# Shaping a minibinder against a Holdemanella tetraphosphatase

A tyrosine on a short loop between helices is the landmark of this site on the target, the symmetrical bis(5'-nucleosyl)-tetraphosphatase from Holdemanella. The site also takes in the enzyme's N-terminal helix, and a minibinder of 63 residues meets it with three helices and a connecting loop. All structures here are computed models, and all binding outcomes are predictions drawn from them, not measurements.

Target sequence: MELFAKRVLRYIYRNRLYVKDFVASRLTEKRYKHSLSVAKLCEEFALNNGYDMHIAYYIGLFHDIAKYMPKDEMVKWMNSICPENMEYPVAVWHGFVGAAVTKDIFLIDDPIVYNAIYHHVLGTSQDPYAMMVFCADKLDPLRGYDSSKLIEICNKDIKKGFDLVVQQNREYLKRG

Starting binder: SILFRLLKFLIAISSSQNSAAAKKRFKNKIKDIVKFAAKNNTDSEDKLTEEELKKIMKKIEKI

In silico complex, binder last:
């Protein structure tokens, strides 16, 4: 029974069945298009850096899954997962909660997926998949910026691209 | 278990469908995938019996 269930799960996973409709049901159309764009960038970064393109796609697709969660439900999740992080602005919480929601419902329970989504808002993980989604989220072409130079760098060397995006993000925040 | 994670995921997808017709189409697609996987199983140690396949199909119908 379990090996058979694993084969069915793998088929759904490899063929990306049903996941886009599920994610779209939790988001606005604009946010879903962003999530799909981030998923495609993560897939591209993983492929070009020699990592698993399927895991990276799913990380990107799910990264904002908790973005529009009602605050009362969000507080319940935060109290269960990481109450110490409630000191961060509420706008940051969807990363922590999105990781937990994804762990709860997604086809596989992989620490790589959890870690990448958990850390994607603040860019606080050195795991390559966490770097990919942080960069893809910041560099998404749908944001209206020309990020083609940094995307090219991330495709050649995700660690180098990540360090540059972190530096750019820190400089942006200091100006504000 | 892997079976539990699969069923939990399928329940989440079913709950996101907009209509009874959409849920029925989803369930039929999953039944077809399970039948295909059962028919093309090359691992003799984990072949499903007809009764085990019927049991899985009943669980899918409840989604």
């Amino acid at each position: 029974m379990e090996l058979f269930a694993k084969r069915v799960l793998r088929y759904i996973y490899r063929n990306r069945l049903y996941v886009k409709d599920f994610v779209a049901s939790r988001l606005t159309e604009k946010r879903y298009k962003h999530s799909l764009s981030v998923a495609k960038l993560c897939e591209e970064f993983a492929l070009n850096n020699g990592y698993d393109m399927h895991i990276a796609y799913y990380i990107g697709l799910f990264h904002d899954i908790a973005k529009y969660m009602p605050k009362d439900e969000m507080v319940k999740w935060m109290n269960s997962i990481c109450p110490e992080n409630m000191e961060y602005p509420v706008a940051v919480w969807h990363g922590f909660v999105g990781a937990a929601v994804t762990k709860d419902i997604f086809l596989i329970d992989d620490p790589i997926v959890y870690n990448a989504i958990y850390h994607h808002v603040l860019g606080t993980s050195q795991d390559p998949y966490a770097m990919m989604v942080f960069c893809a989220d910041k560099l998404d072409p749908l944001r209206g910026y020309d990020s083609s130079k940094l995307i090219e760098i991330c495709n050649k060397d995700i660690k180098k691209g990540f360090d540059l995006v972190v530096q750019q993000n820190r400089e942006y925040l200091k100006r504000g | 278990s892997i079976l539990f994670r699969l069923l939990k995921f399928l329940i989440a997808i079913s709950s996101s469908q907009n209509s009874a017709a959409a849920k029925k189409r989803f369930k039929n697609k999953i039944k077809d995938i399970v039948k295909f996987a059962a028919k093309n199983n090359t691992d003799s140690e984990d072949k499903l019996t007809e009764e085990e396949l019927k049991k899985i199909m009943k669980k899918i119908e409840k989604i």

At the start, the binder's first helix runs from target Glu2 to Phe22, its second touches target Tyr18, Tyr11 and Phe4, and its loop and third helix gather around target Met1. Each round applies one or more swaps to the best design so far.

## The binder's helical face and loop

Should arginine 5 to lysine with isoleucine 13 to alanine be considered a gain-of-binding variant? No, it is predicted to lose binding. In the binder's first helix, Arg5 grazes target Lys103, Ile105 and Leu107, while Ile13 rests against target Tyr18 and Phe22. The variant cannot be placed reliably, and this round cannot separate the two swaps.

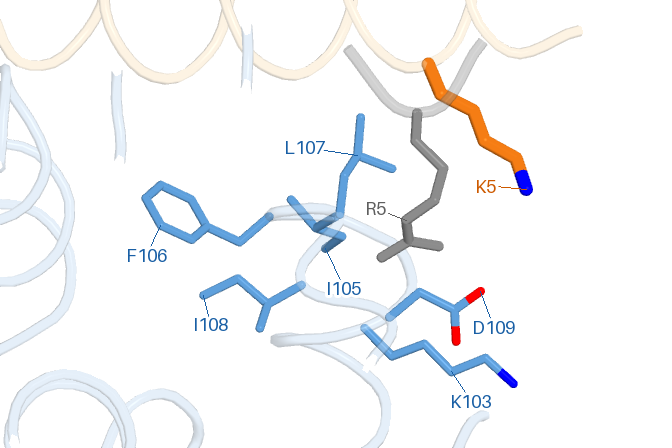
Arginine 5 to lysine near target Lys103, Leu107 and Asp109, with the old side chain gray, the new one orange and target residues blue. Throughout, dashed lines are the polar contacts of just the one model drawn; some don't hold up in repeat predictions, and the text doesn't count them.

If leucine 6 to arginine, alanine 12 to lysine, lysine 29 to tyrosine and leucine 48 to tyrosine were adopted, would they be worth keeping? No, predicted binding declines sharply. Binder Leu6 lies on target Ala5, Val8 and Leu9; binder Ala12 meets target Phe22, Lys29 meets target Tyr18, and Leu48 covers target Met1 and Phe4. No dependable arrangement emerges afterward, perhaps because charges now face nonpolar surfaces.

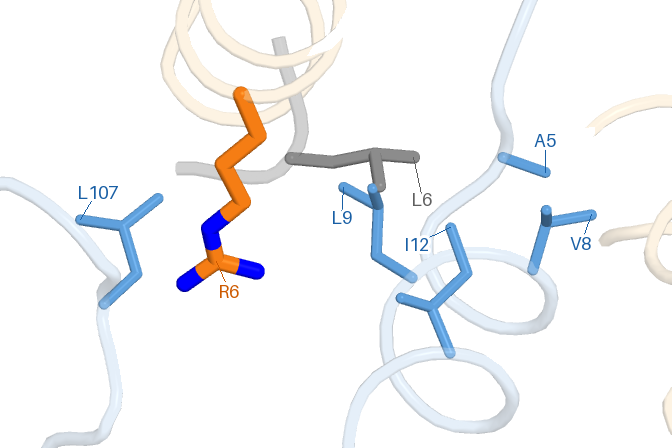
Leucine 6 to arginine beside target Ala5, Val8 and Leu9.

What happens to binding with arginine 5 to glutamine and leucine 10 to valine? It is predicted to go down. Binder Arg5 only brushes the target around Ile105, and binder Leu10 just reaches target Ile12. The variant's placement is uncertain, and such light contacts do not explain the loss.

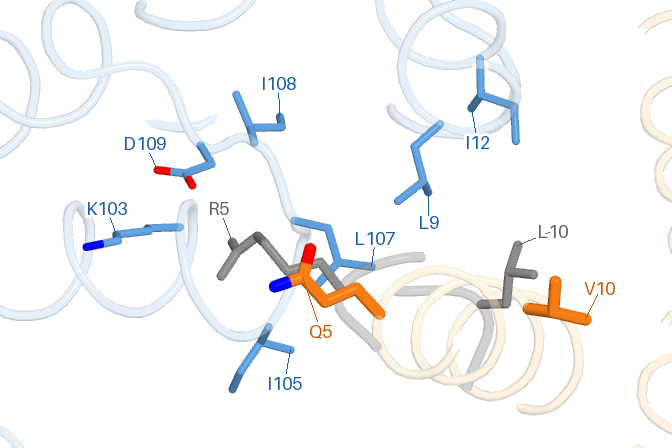
Arginine 5 to glutamine and leucine 10 to valine, with target Ile12, Ile105 and Leu107.

Is combining phenylalanine 26 to methionine, isoleucine 33 to alanine, alanine 38 to leucine and leucine 48 to methionine expected to gain or lose affinity? It loses a great deal of predicted affinity. Binder Phe26 contacts target Tyr18, binder Ile33 contacts target Tyr11, and the other two touch target Phe4. The variant finds no convincing fit. All the replacements are nonpolar, so altered shape is a plausible cause.

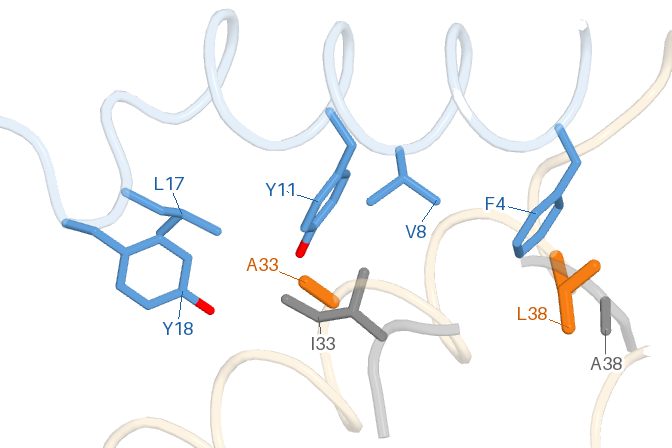
Isoleucine 33 to alanine and alanine 38 to leucine, with target Phe4, Val8 and Tyr11.

Which is predicted to bind more strongly, the best design so far or a variant with isoleucine 2 to proline, lysine 8 to asparagine, aspartate 46 to methionine and leucine 48 to valine? The starting design is expected to remain far stronger. Binder Ile2 touches target Glu2, Ala5 and Lys6, while binder Lys8 has no steady partner. In the binder's loop, Asp46 hydrogen-bonds to the backbone of target Met1, Leu3 and Phe4, and Leu48 leans on target Met1 and Phe4. Methionine cannot replace those bonds, which may help explain why the variant has no clear placement.

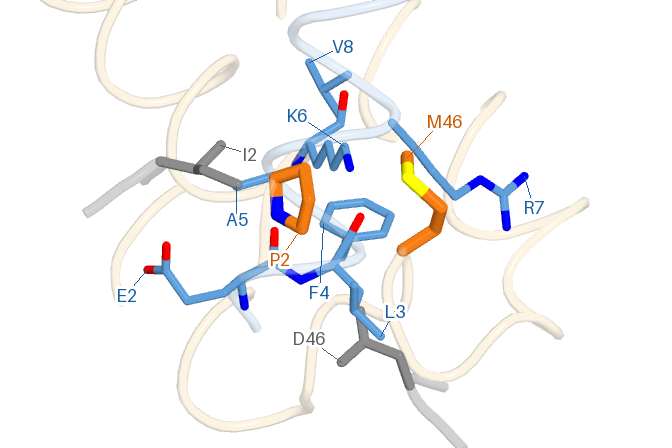
Aspartate 46 to methionine and isoleucine 2 to proline, laid onto the earlier design's pose near target Glu2, Leu3 and Phe4.

## Along the target's N-terminal helix

Do isoleucine 2 to methionine, serine 16 to alanine, asparagine 41 to alanine and glutamate 52 to glutamine make a gain-of-binding variant? Yes, the predicted gain is large, and all four carry forward. Binder Met2 keeps the backbone hydrogen bond to target Glu2 and lies against target Glu2, Lys6 and Leu107. Binder Ala16 remains peripheral, Ala41 gives up a hydrogen bond to target Arg7, and Gln52 stays on target Met1. Binder Glu45 also gains contact with target Leu3. No single swap can take the credit.

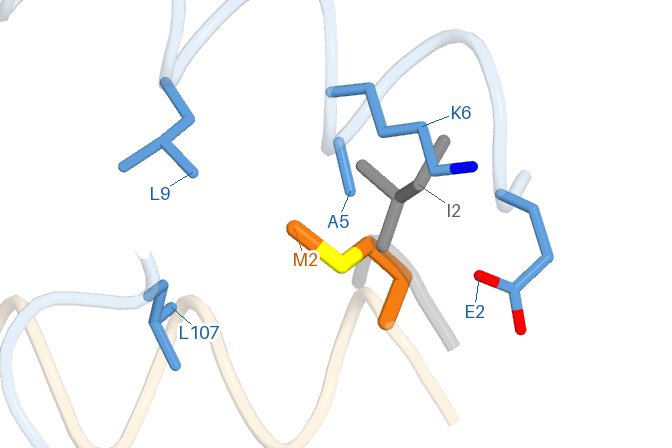
Isoleucine 2 to methionine among target Glu2, Lys6 and Leu107.

Would lysine 29 to valine, isoleucine 33 to methionine, valine 34 to aspartate and aspartate 46 to phenylalanine be worth keeping? No, computed binding falls steeply. The first three binder positions touch target Tyr18, Tyr11 and Phe4 respectively, and binder Asp46 now forms a salt bridge with target Arg7. The variant's position is unresolved. Losing that bridge and putting a charge against a phenyl ring could both be costly.

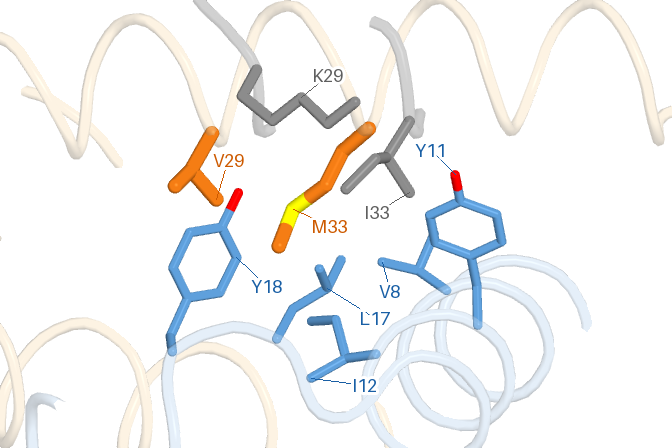
Isoleucine 33 to methionine and lysine 29 to valine near target Tyr11 and Tyr18.

What happens to binding with methionine 2 to proline and alanine 37 to leucine? It is predicted to go up, and this becomes the best design so far. Binder Ala37 touches only target Phe4, whereas Leu37 also reaches target Arg7, Val8 and Tyr11, with a backbone hydrogen bond to that arginine. Binder Pro2 sits against target Glu2, Ala5 and Lys6, and the backbone bond to target Glu2 passes to binder Leu3. Leucine plausibly fills spare room, and proline often suits a helix's first turn, but their contributions are not separated.

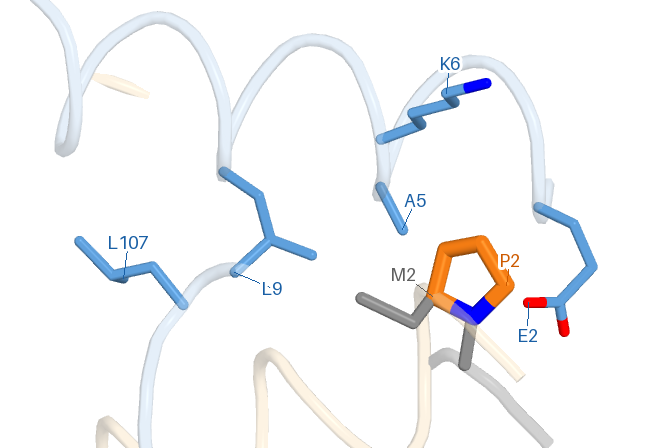
Methionine 2 to proline beside target Glu2, Ala5 and Lys6.

## The binder's first helix and its neighbors

Is lysine 8 to methionine expected to gain or lose affinity compared with the best design so far? It loses heavily in the prediction. Binder Lys8 by now makes a salt bridge with target Asp104. Methionine has similar reach but no charge, and the variant cannot be placed with confidence, suggesting that the charge pair matters.

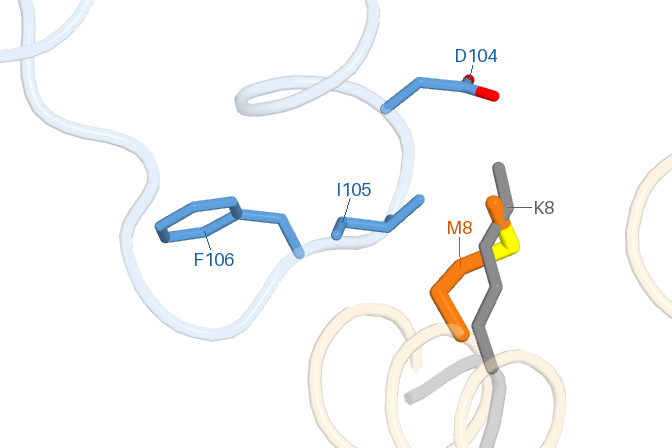
Lysine 8 to methionine near target Asp104, Ile105 and Phe106.

How does proline 2 to lysine rank against the best design so far? The proline version is predicted to bind much more strongly. Binder Pro2 nestles against target Glu2, Ala5 and Lys6, while lysine yields no trustworthy complex. Since isoleucine and methionine also fit here, the trouble may be a positive charge close to target Lys6.

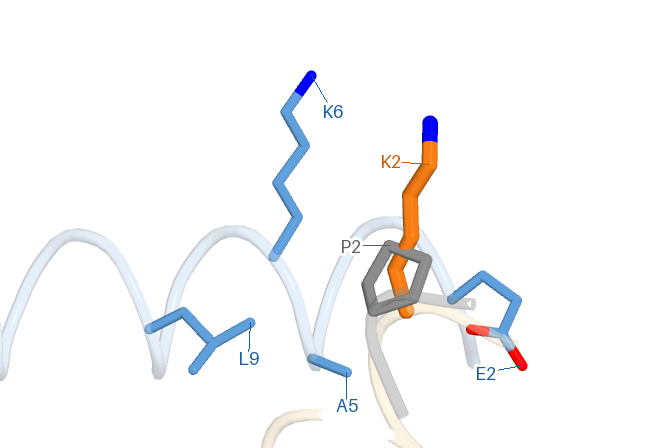
Proline 2 to lysine, laid onto the earlier design's pose beside target Glu2, Ala5 and Lys6.

Should phenylalanine 9 to histidine count as a gain-of-binding swap? No, the modelled loss is large. Binder Phe9 sits among target Ile12, Tyr18, Val19 and Leu107. With histidine no settled arrangement appears; its smaller, more polar ring probably suits this greasy patch poorly.

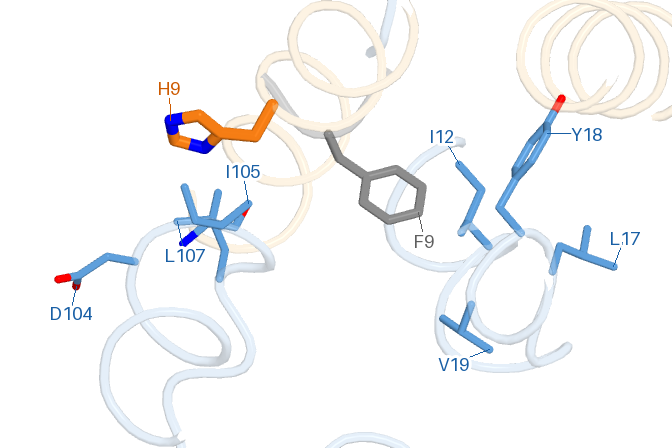
Phenylalanine 9 to histidine among target Ile12, Tyr18, Val19 and Leu107.

If alanine 12 to valine and phenylalanine 26 to tyrosine were adopted, would they be worth keeping? No, expected binding drops greatly. Binder position 12 moves from target Phe22 to Ile105, and binder position 26 leaves target Tyr18 to skim target Asp21. The added bulk may shift the binder off these aromatic rings, though either swap could be responsible.

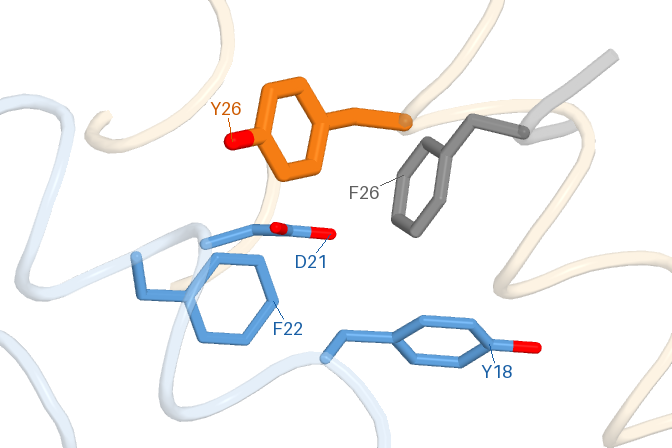
Phenylalanine 26 to tyrosine near target Tyr18, Asp21 and Phe22.

What happens to binding in the leucine 6 to tyrosine variant? It is predicted to go far down. Binder Leu6 fits against target Ala5, Val8 and Leu9, and tyrosine leaves the complex ill defined. Both tyrosine and the earlier arginine are longer and more polar, which suggests a snug, nonpolar seat.

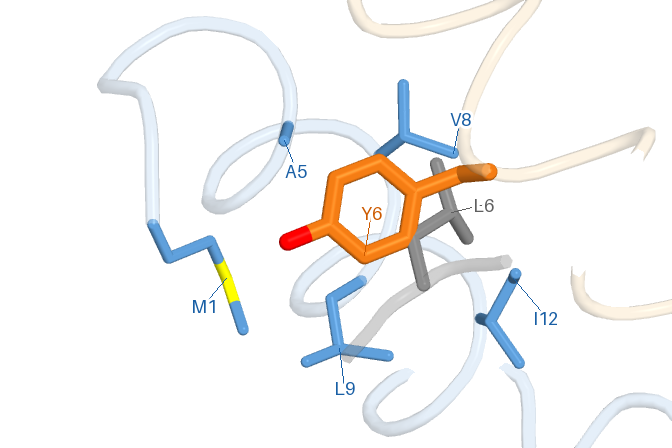
Leucine 6 to tyrosine beside target Ala5, Val8 and Leu9.

## The target's aromatic surface

Is leucine 37 to glutamate predicted to gain or lose affinity? It loses much of its computed affinity. Binder Glu37 still touches target Phe4 and Arg7, even forming a salt bridge with the latter, but lets go of target Val8 and Tyr11. Contacts shift elsewhere too, and binder Leu3 loses its backbone bond to target Glu2. The new charge pair apparently cannot repay the lost nonpolar coverage.

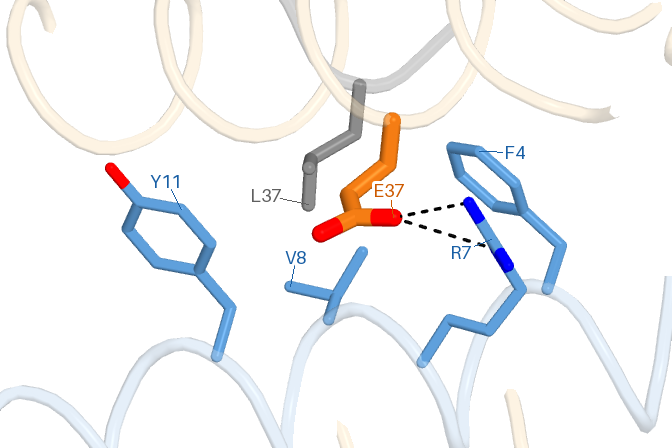
Leucine 37 to glutamate among target Phe4, Arg7, Val8 and Tyr11.

Which is expected to bind more strongly, isoleucine 30 to valine or the best design so far? The best design so far is predicted to be stronger. Binder Ile30, in the second helix, rests on target Tyr18, while valine makes no lasting contact. One carbon fewer seems to leave it short of the ring.

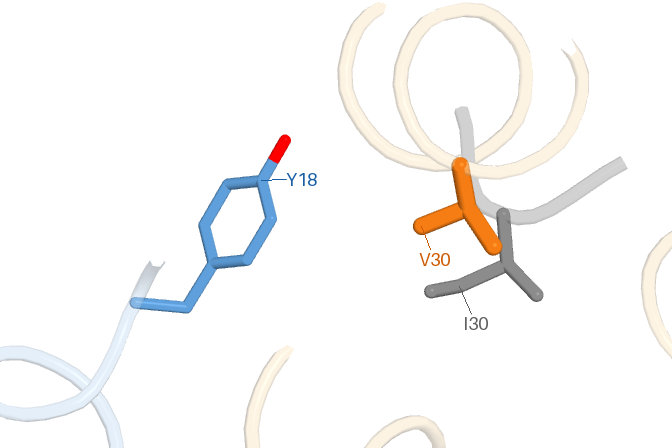
Isoleucine 30 to valine beside target Tyr18.

Do leucine 6 to asparagine, isoleucine 13 to valine, phenylalanine 26 to isoleucine and glutamine 52 to leucine amount to a gain of binding? No, they bring a large predicted loss. The original binder residues cover, in order, the target's Val8 patch, its Tyr18 and Phe22, Tyr18 again, and Met1. The variant has no reliable placement. Polar asparagine on a nonpolar patch is one suspect among the four.

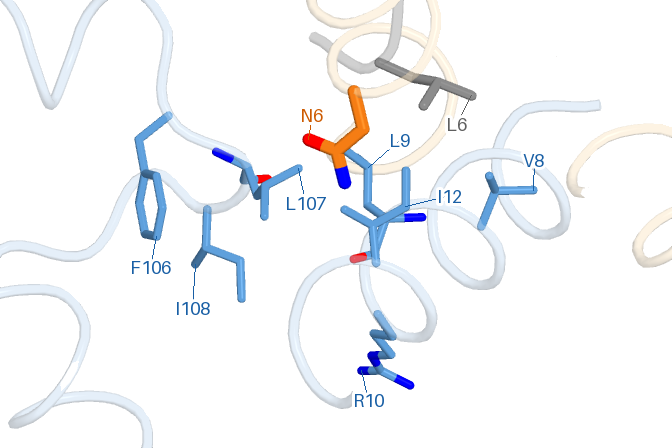
Leucine 6 to asparagine, laid onto the earlier design's pose near target Val8, Leu9 and Ile12.

## The target's Asp109 and Tyr18 loops

Would arginine 5 to tryptophan be worth keeping? No, predicted binding declines severely. Binder Arg5 now lies along target Leu9 and Leu107, hydrogen-bonds to the backbone of target Lys103 and Phe106, and forms a salt bridge with target Asp109. Tryptophan gives no credible fit, presumably because a rigid, neutral ring cannot reproduce that network.

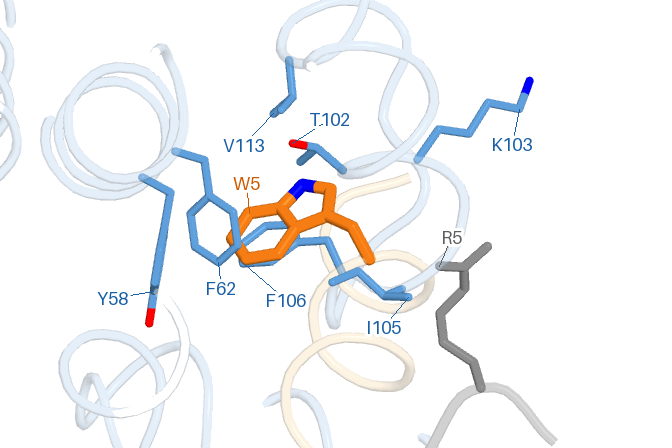
Arginine 5 to tryptophan, laid onto the earlier design's pose near target Lys103, Ile105 and Phe106.

What happens to binding with isoleucine 13 to alanine alone? It is predicted to go up, and the swap is kept. Binder Ile13 presses on target Tyr18 and Phe22, whereas alanine only grazes the tyrosine. The contacts do not explain the gain, though relief of crowding is possible. The same swap was part of the first round's loss, with a companion swap and in a different background.

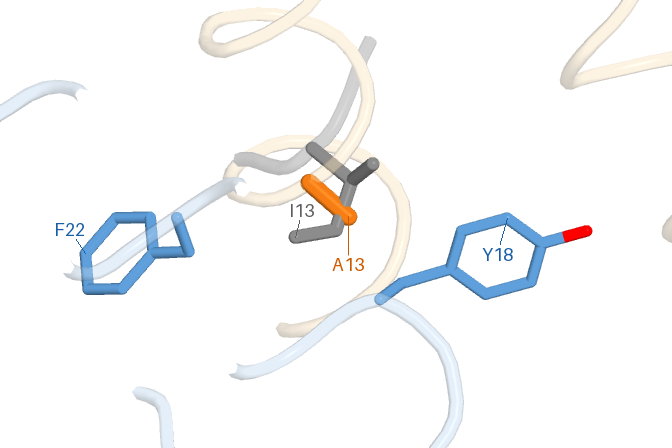
Isoleucine 13 to alanine beside target Tyr18 and Phe22.

Is arginine 5 to lysine alone expected to gain or lose affinity? It loses predicted affinity, so arginine stays. Binder Lys5 retains the salt bridge with target Asp109 but gives up the bonds to the target backbone and the contacts with target Leu9, Leu107 and Ile108. Binder Lys8 also loses its bridge to target Asp104, while binder Phe9 and Ala13 pick up target Phe22. Charge alone seems insufficient without arginine's broad hydrogen-bonding group, which may also account for the first round.

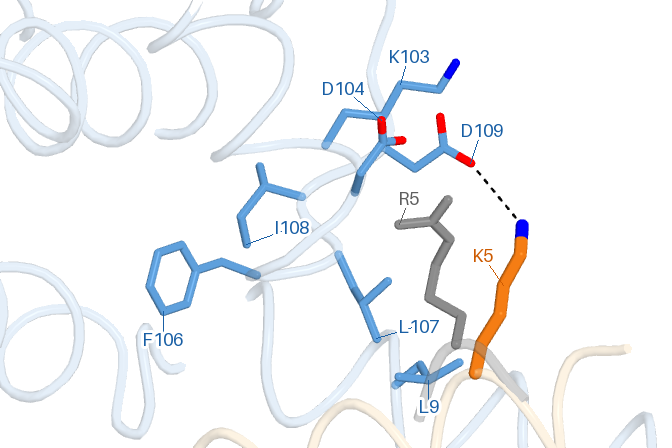
Arginine 5 to lysine among target Lys103, Phe106, Leu107 and Asp109.

## The whole interface

The best design overall carries Pro2, Ala13, Ala16, Leu37, Ala41 and Gln52. It is predicted to bind far better than the start, with a confidently modelled interface.

Final binder: SPLFRLLKFLIAASSAQNSAAAKKRFKNKIKDIVKFLAKNATDSEDKLTEEQLKKIMKKIEKI

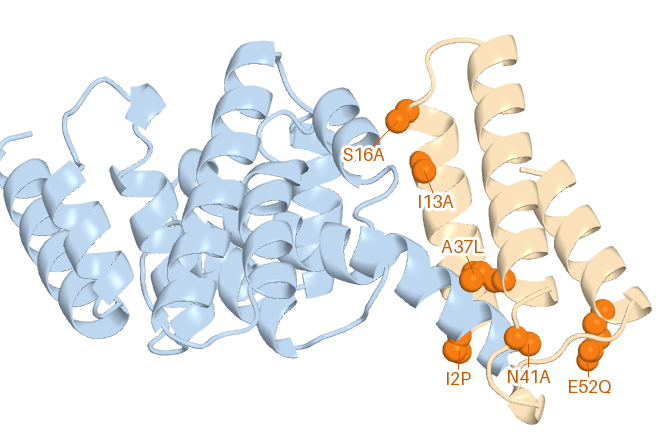
The final complex, with the target pale blue, the binder pale orange and side chains that differ from the start as orange spheres.

The predictions favor a closely fitted nonpolar center: binder Leu6 on target Ala5, Val8 and Leu9, binder Phe9 among target Ile12, Tyr18, Val19 and Leu107, binder Ile30 on target Tyr18, and binder Leu37 spanning target Phe4 to Tyr11. Beside it they favor specific positive charges, with binder Arg5 engaging target Asp109 and nearby backbone, and binder Lys8 pairing with target Asp104.

They also favor a small alanine at binder position 13 and an uncharged residue such as proline at position 2. They weigh against polar or oversized side chains in the center, shortening binder Ile30, removing the charge of binder Lys8, and replacing binder Arg5, even with lysine.